Refining a nanobody against the flagellar export chaperone FliS

The target is FliS from Micrococcaceae: MMNPALKRAQLNREAILSASPARLLTMLYDRLLVDLNRAEAAQLSGNWPAASENLVHAQSIIAELISSLNSDLWSGATQLHSLYAFSTQLLIDANIKRDPALTRQAITLMEPLRQTWHEAASAPAVPVVGGEHIG

The starting nanobody, numbered sequentially like the target and not by an antibody scheme, is: DVQLQESGGGLVQAGGSLRLSCAASGSVNNFLILGWWRQAPGKEREFVARIFGGESTFLADSVKGRFTISIDSAENTLALQMNRLKPEDTAVYYCFALSLGAYWGQGTQVTVSS

A model of the two together, with the target as the first chain:
């Protein structure tokens, strides 16, 4: 019987070696939503330096998402790019205006996408359902 | 502003089929996500099926092999074909669309009797 520590190390190595584009994307989206939720909480408590730090970091994650888009490979990439650009403007305005409603609006747009990527990353190895297009 | 209207819900015996439709005020081809969520009494709303980018479909494990999601461009509707229905499928089914906003329909009741 394999001891728990050895099994855990083996499973960790297999996860790293098998990471899909959709799974890597889920890590970016998870961090994005953490930043946005922290920013909203900071705004509601009046901690404007913390709000700005989290909003700026969220913007850098969206910039990374934009730079990884390949419009030639996926018909929805233009729509996704537009949503990213719109969300970037929301976060800039949320920070400048100190407006948590704009931060909440960005959360509302990003959470369905986060769920989409998580479901794509957990898809079984069935030929019919591959990973989502890189977005 | 996008308006979504579900239809096709109702009462059906276990093992039966229903087809839900969702009409959108804008073109169904313009949404990044079109999909179906459901909410049973006393439970959180849960994912059922979606089409991403008009091309990539995904279904929850609980409905794979029984439900099919599709877009009917001629009718400008999103459809959910539900086969081999179980009592556990009883819920209000909501159409969802994502573009520069997140939009929900009002829901349609599906009741599966044993």
């Amino acid at each position: 019987m394999m001891n728990p520590a050895l099994k855990r190390a083996q499973l960790n190595r297999e996860a790293i070696l098998s990471a899909s584009p959709a799974r890597l994307l889920t890590m970016l989206y998870d961090r994005l939503l953490v930043d946005l939720n922290r920013a909203e909480a900071a705004q509601l408590s009046g901690n404007w330096p913390a709000a700005s730090e989290n909003l700026v970091h969220a913007q850098s994650i969206i910039a990374e998402l934009i730079s990884s888009l390949n419009s030639d490979l996926w018909s929805g990439a233009t729509q996704l790019h537009s949503l990213y650009a719109f969300s970037t403007q929301l976060l800039i305005d949320a920070n400048i205006k100190r407006d948590p409603a704009l931060t909440r609006q960005a959360i509302t747009l990003m959470e369905p996408l986060r769920q989409t990527w998580h479901e794509a990353a957990s898809a079984p190895a069935v030929p019919v359902v591959g990973g989502e297009h890189i977005g | 502003d996008v308006q979504l209207q579900e239809s096709g819900g109702g009462l059906v015996q276990a093992g039966g089929s229903l087809r839900l439709s969702c009409a959108a005020s804008g073109s169904v081809n313009n949404f990044l996500i079109l999909g179906w969520w459901r909410q049973a009494p006393g439970k959180e709303r849960e994912f059922v099926a979606r089409i991403f980018g008009g091309e990539s479909t995904f279904l929850a494990d609980s409905v794979k092999g029984r439900f099919t999601i599709s877009i009917d461009s001629a009718e400008n509707t999103l459809a959910l074909q539900m086969n081999r229905l179980k009592p556990e499928d009883t819920a209000v089914y909501y159409c969802f669309a994502l573009s520069l906003g997140a939009y929900w329909g009002q829901g349609t009741q599906v009741t599966v009797s044993s």

All structures and effects on binding described here are computed from a model's assessment of the interface, not measured.

What happens with G101R in the nanobody's CDR3? It is predicted to impair binding severely. G101 only grazes target L109, and with arginine there is no reliable pose. A long, charged side chain may be hard to accommodate beside that leucine. The starting design remains the current lead.

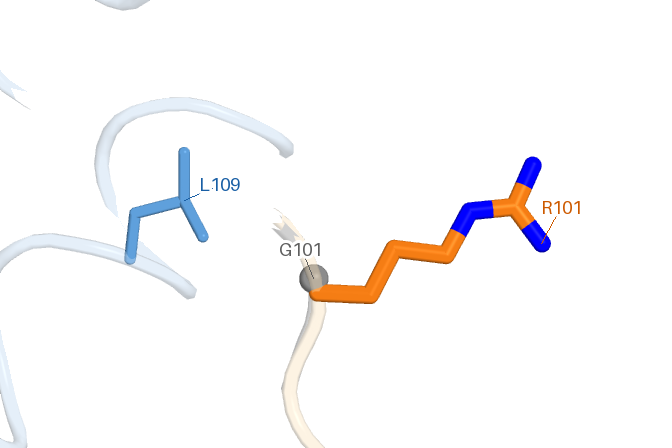
G101R near target L109, with the old side chain in gray, the new one in orange and target residues in blue. These views use one predicted model apiece and draw its polar contacts as dashes; a bond that most other predictions lack is treated as absent in the text.

How about N30L/F52I/E55V, spanning CDR1 and CDR2? This variant is predicted to destabilize the complex greatly, and it is dropped. In the lead, the N30 backbone hydrogen-bonds to target Q79, F52 lies against target W74, L113, T116 and W117, and E55 hydrogen-bonds to target S75. The variant cannot be placed with confidence. Losing a broad ring or a polar partner could each be costly, but the three substitutions cannot be judged separately.

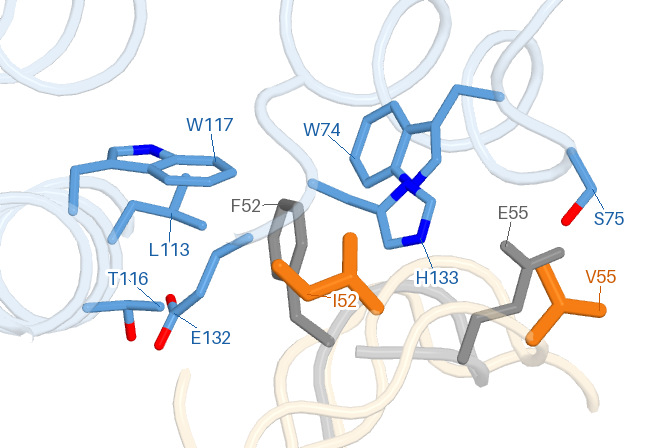
F52I and E55V, with target residues including W74, S75, L113 and W117.

What does G101S do? It is predicted to be very harmful. The light touch on target L109 again gives way to an uncertain pose. Since even serine is poorly tolerated, arginine's size and charge are unlikely to be the whole story. CDR3 may need a backbone shape that glycine adopts most easily, and G101 stays.

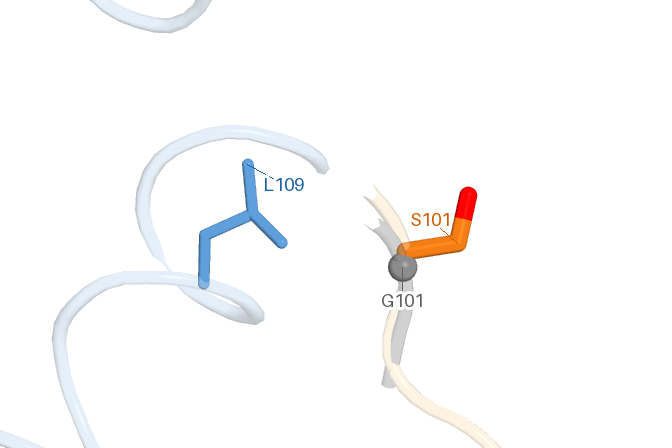
G101S beside target L109.

Where does N29L/L32Y/F52L take us? To a predicted sharp fall in binding, so the lead is unchanged. The N29 backbone hydrogen-bonds to target Q79, while L32, also in CDR1, rests on target W74, L80 and L113, adjoining the patch under F52. No dependable pose emerges for the variant. Tyrosine might crowd this hydrophobic surface and leucine at 52 might cover too little of it, though neither is tested alone.

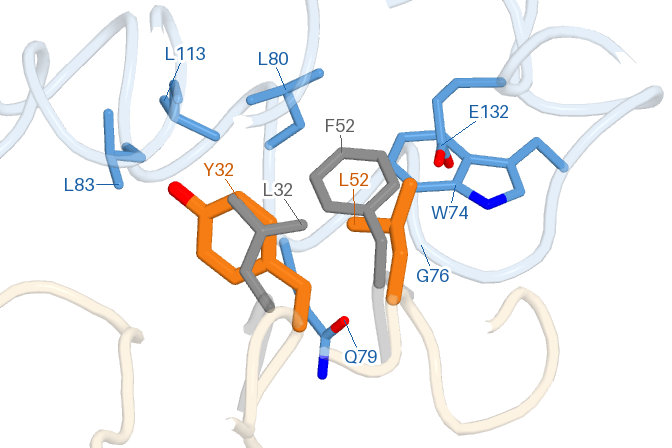
L32Y and F52L overlaid on the lead's pose, with target residues including W74, L80 and L113.

And R50Q, in CDR2? It is predicted to diminish binding heavily. R50 packs against target T116, hydrogen-bonds to it and forms a salt bridge with target E119. Glutamine is polar but uncharged, so it cannot make that bridge. With no trustworthy pose, however, we cannot tell whether charge or fit is responsible. R50 stays in the lead.

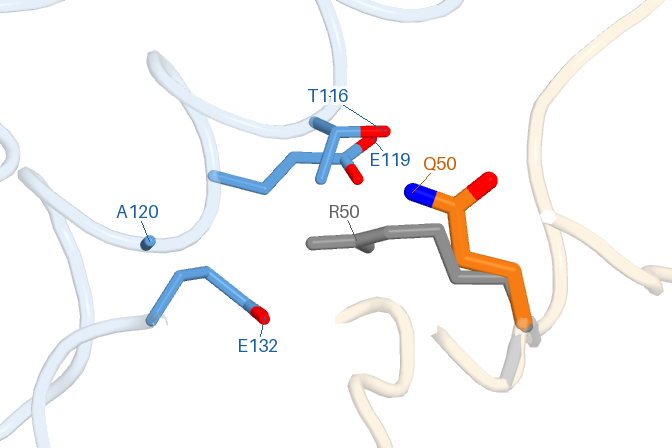
R50Q overlaid on the lead's pose, near target T116 and E119.

What of N30D in CDR1? It is predicted to be harmless but no real gain, and is not carried forward. Aspartate keeps the hydrogen bond to target Q79, as we might expect of a bond made by the backbone. Elsewhere, F52 loses its contact with target L113 at no evident cost.

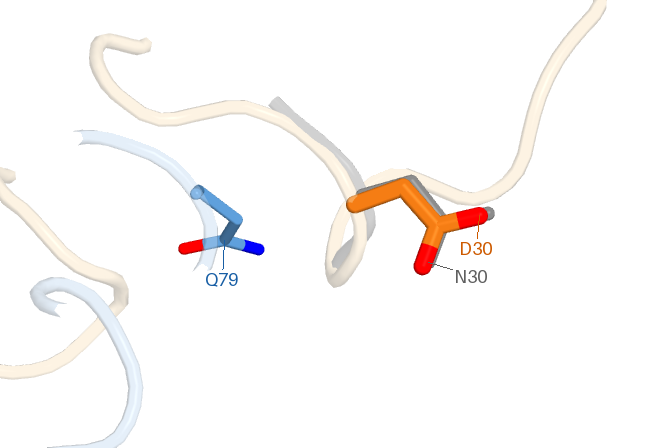
N30D next to target Q79.

How does T57I in CDR2 fare? It is predicted to improve binding, and the variant becomes the current lead. Neither threonine nor isoleucine holds a steady contact with the target here, so the contacts do not explain the gain. Isoleucine might help the nanobody hold its local shape, but that is conjecture.

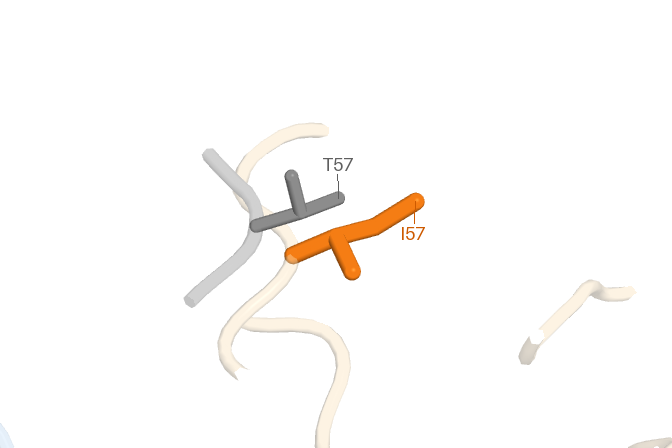
T57I, with no target residue near enough to be drawn.

What comes of R50N on this lead? The complex is predicted to be stabilized, and N50 is carried forward. Asparagine keeps the hydrogen bond to target T116, while giving up the packing on it and the salt bridge to target E119. Meanwhile, nanobody I33 gains contact with target L113, and framework W37 and F47 both reach target Q115. A compact polar residue may let this face settle closer to the helix. Glutamine's poor showing, though in a lead without I57, suggests that exact length and geometry matter more than simply removing the charge.

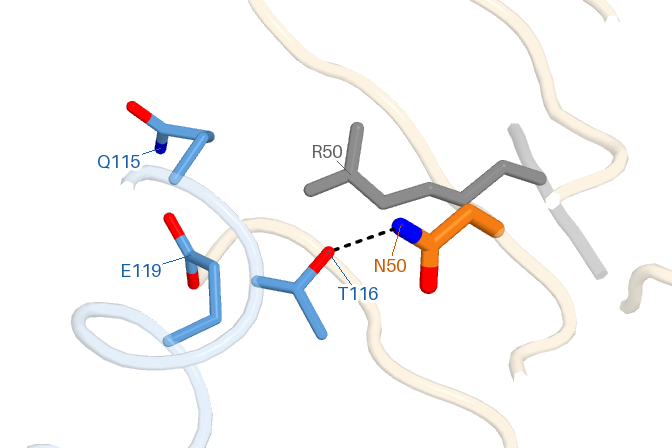
R50N with target Q115, T116 and E119.

Now take N50G/F52S/S99T: what follows? Predicted binding is drastically impaired, and none of the three is kept. In the lead, N50 bonds to target T116, F52 covers target W74, L113, T116, W117 and I134, and S99 in CDR3 brushes target L83 and L109. The variant has no convincing pose. Stripping both a hydrogen-bonding group and an aromatic ring from CDR2 is a plausible cause, although T99 may contribute.

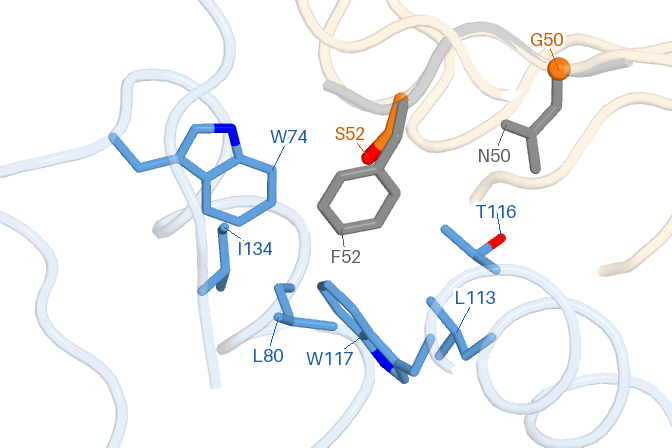
F52S and N50G overlaid on the lead's pose, with target residues including W74, L113, T116 and W117.

What is the effect of G53A/F58Y/L59K, all in CDR2? Together they are predicted to boost binding, giving a new lead. F58 packs on target T116, E119 and A120, whereas Y58 keeps T116 and A120 and trades E119 for the loop residue A125. G53 skims target W74, S75 and G76, and A53 skims only G76. K59, like the leucine before it, has only marginal contact with target E119. Elsewhere, L32 loses target W74 and F52 loses target I134. Tyrosine's longer reach or lysine's charge near a glutamate could help, but the credit belongs to the set.

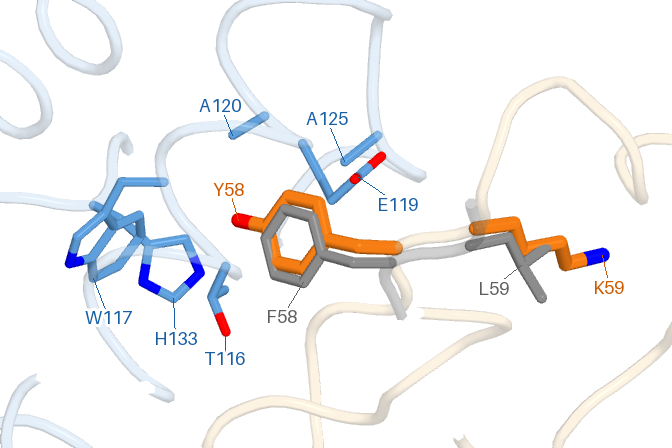
F58Y and L59K, with target residues including T116, E119, A120 and A125.

What about E55G? A large destabilization of the complex is predicted, so E55 stays. Its hydrogen bond to target S75 is one of the lead's few polar links, and with glycine the pose becomes uncertain. The loss of that bond, added flexibility in CDR2, or both may be responsible.

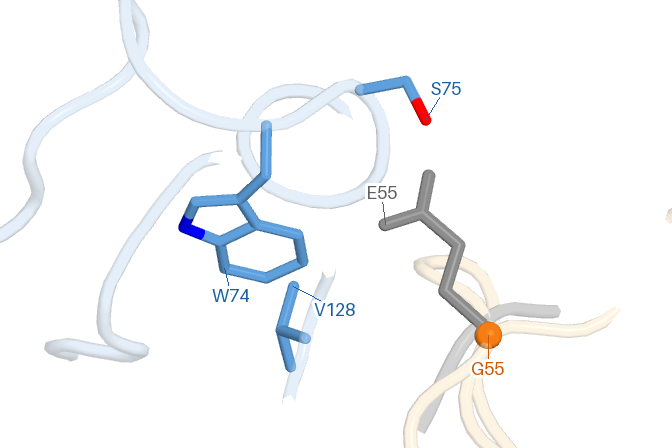
E55G overlaid on the lead's pose, near target W74, S75 and V128.

How does N30L/S56I/G101V, with one substitution in each CDR, compare? It is predicted to be strongly harmful and is set aside. L30 makes a backbone hydrogen bond to target Q79, which N30 barely reaches in this lead, and L32 gains packing on Q79 too. S56 grazes target V128 and H133, and I56 only V128. V101 touches target L109 as lightly as glycine does. These contacts do not account for the decline. The earlier results at 101 make valine a suspect, without proving the case.

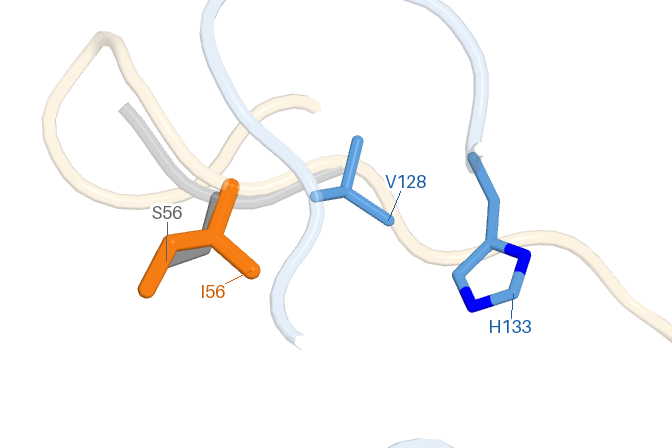
S56I with target V128 and H133.

What if N50R returns arginine to CDR2? It is predicted to diminish binding greatly, and N50 is retained. Arginine keeps the hydrogen bond to target T116 and restores the salt bridge with target E119. Nanobody L32 gains target L113, but I33 loses it, and F47 loses target Q115. Both lost contacts arrived with asparagine, which supports the inference that close packing here is worth more than the salt bridge.

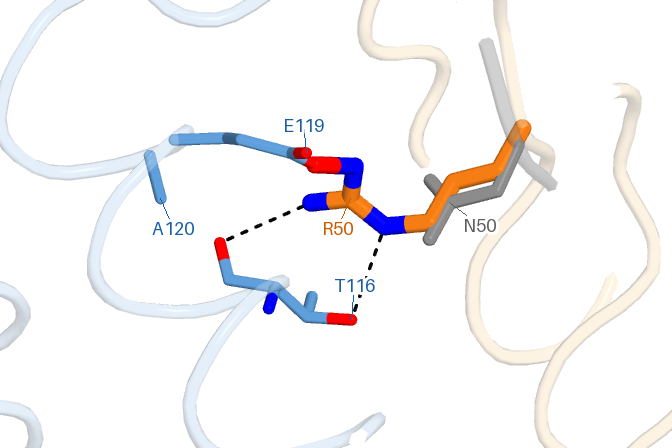
N50R with target T116, E119 and A120.

What does I57V change? Predicted binding is about the same, and the lead keeps isoleucine. In this lead, I57 packs on target V126 and shares a backbone-to-backbone hydrogen bond with it, while valine makes no steady contact. That link to the target's loop therefore seems dispensable.

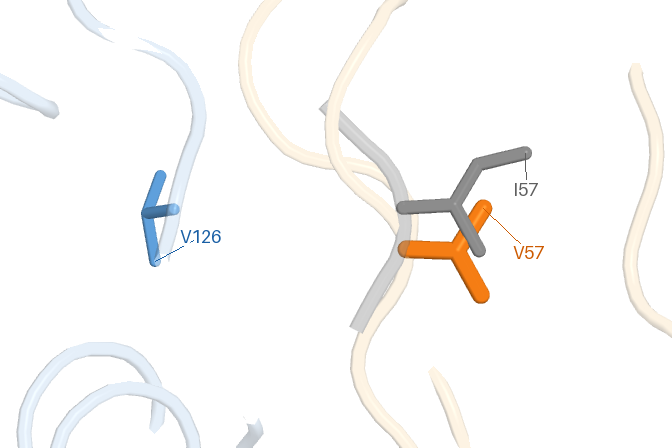
I57V beside target V126.

And what of F96P in CDR3? It is predicted to impair binding badly and is not adopted. F96 lies against target P112, a favorable pairing of an aromatic ring with a proline ring. The variant yields no reliable pose. Proline removes the aromatic surface and also restricts the backbone at the base of the loop, and either could explain the result.

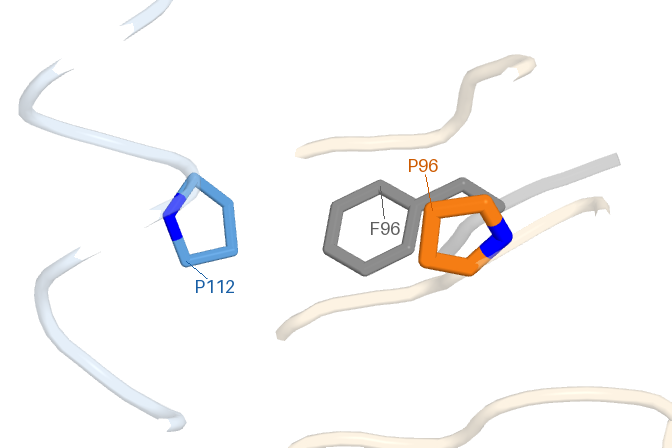
F96P beside target P112.

The best design overall carries R50N/G53A/T57I/F58Y/L59K. It is predicted to bind far better than the start, with moderate confidence in the modelled interface.

Its sequence is: DVQLQESGGGLVQAGGSLRLSCAASGSVNNFLILGWWRQAPGKEREFVANIFAGESIYKADSVKGRFTISIDSAENTLALQMNRLKPEDTAVYYCFALSLGAYWGQGTQVTVSS

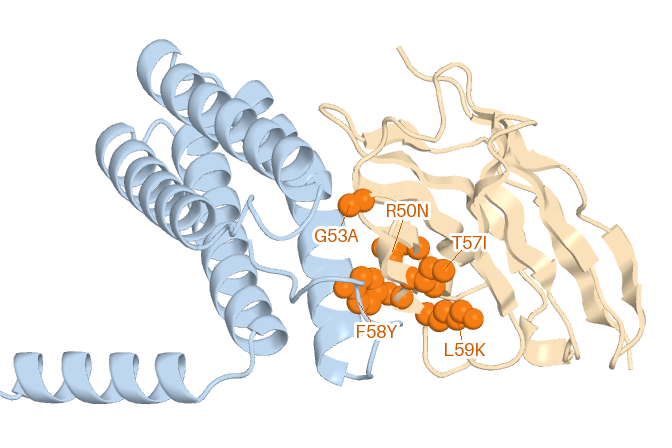
The whole final complex, with the target in pale blue, the nanobody in pale orange and side chains that differ from the start as orange spheres.

So what does FliS want from a binder? The predictions favor hydrophobic coverage of its helices: nanobody L32 on target L80, L100 on L83 and F86, L98 on L109, P112 and L113, and I33 on P112 and L113. Most of these side chains are never varied alone, so their importance is inferred from contacts. Aromatic rings complete the surface, with F96 on target P112, F52 on W74, L113 and W117, framework W37 and F47 on Q115, and Y58 on T116, A120 and A125.

Among polar residues, the predictions favor a short asparagine at nanobody position 50 to bond with target T116, and glutamate at 55 to bond with target S75. Position 57 suits isoleucine or valine. They disfavor arginine or glutamine at 50, glycine at 55, proline at 96 and replacing G101. Every variant that loses F52 also fares poorly, though always alongside other substitutions. Above all, they caution against pursuing the salt bridge from position 50 to target E119 at the expense of the packing around it.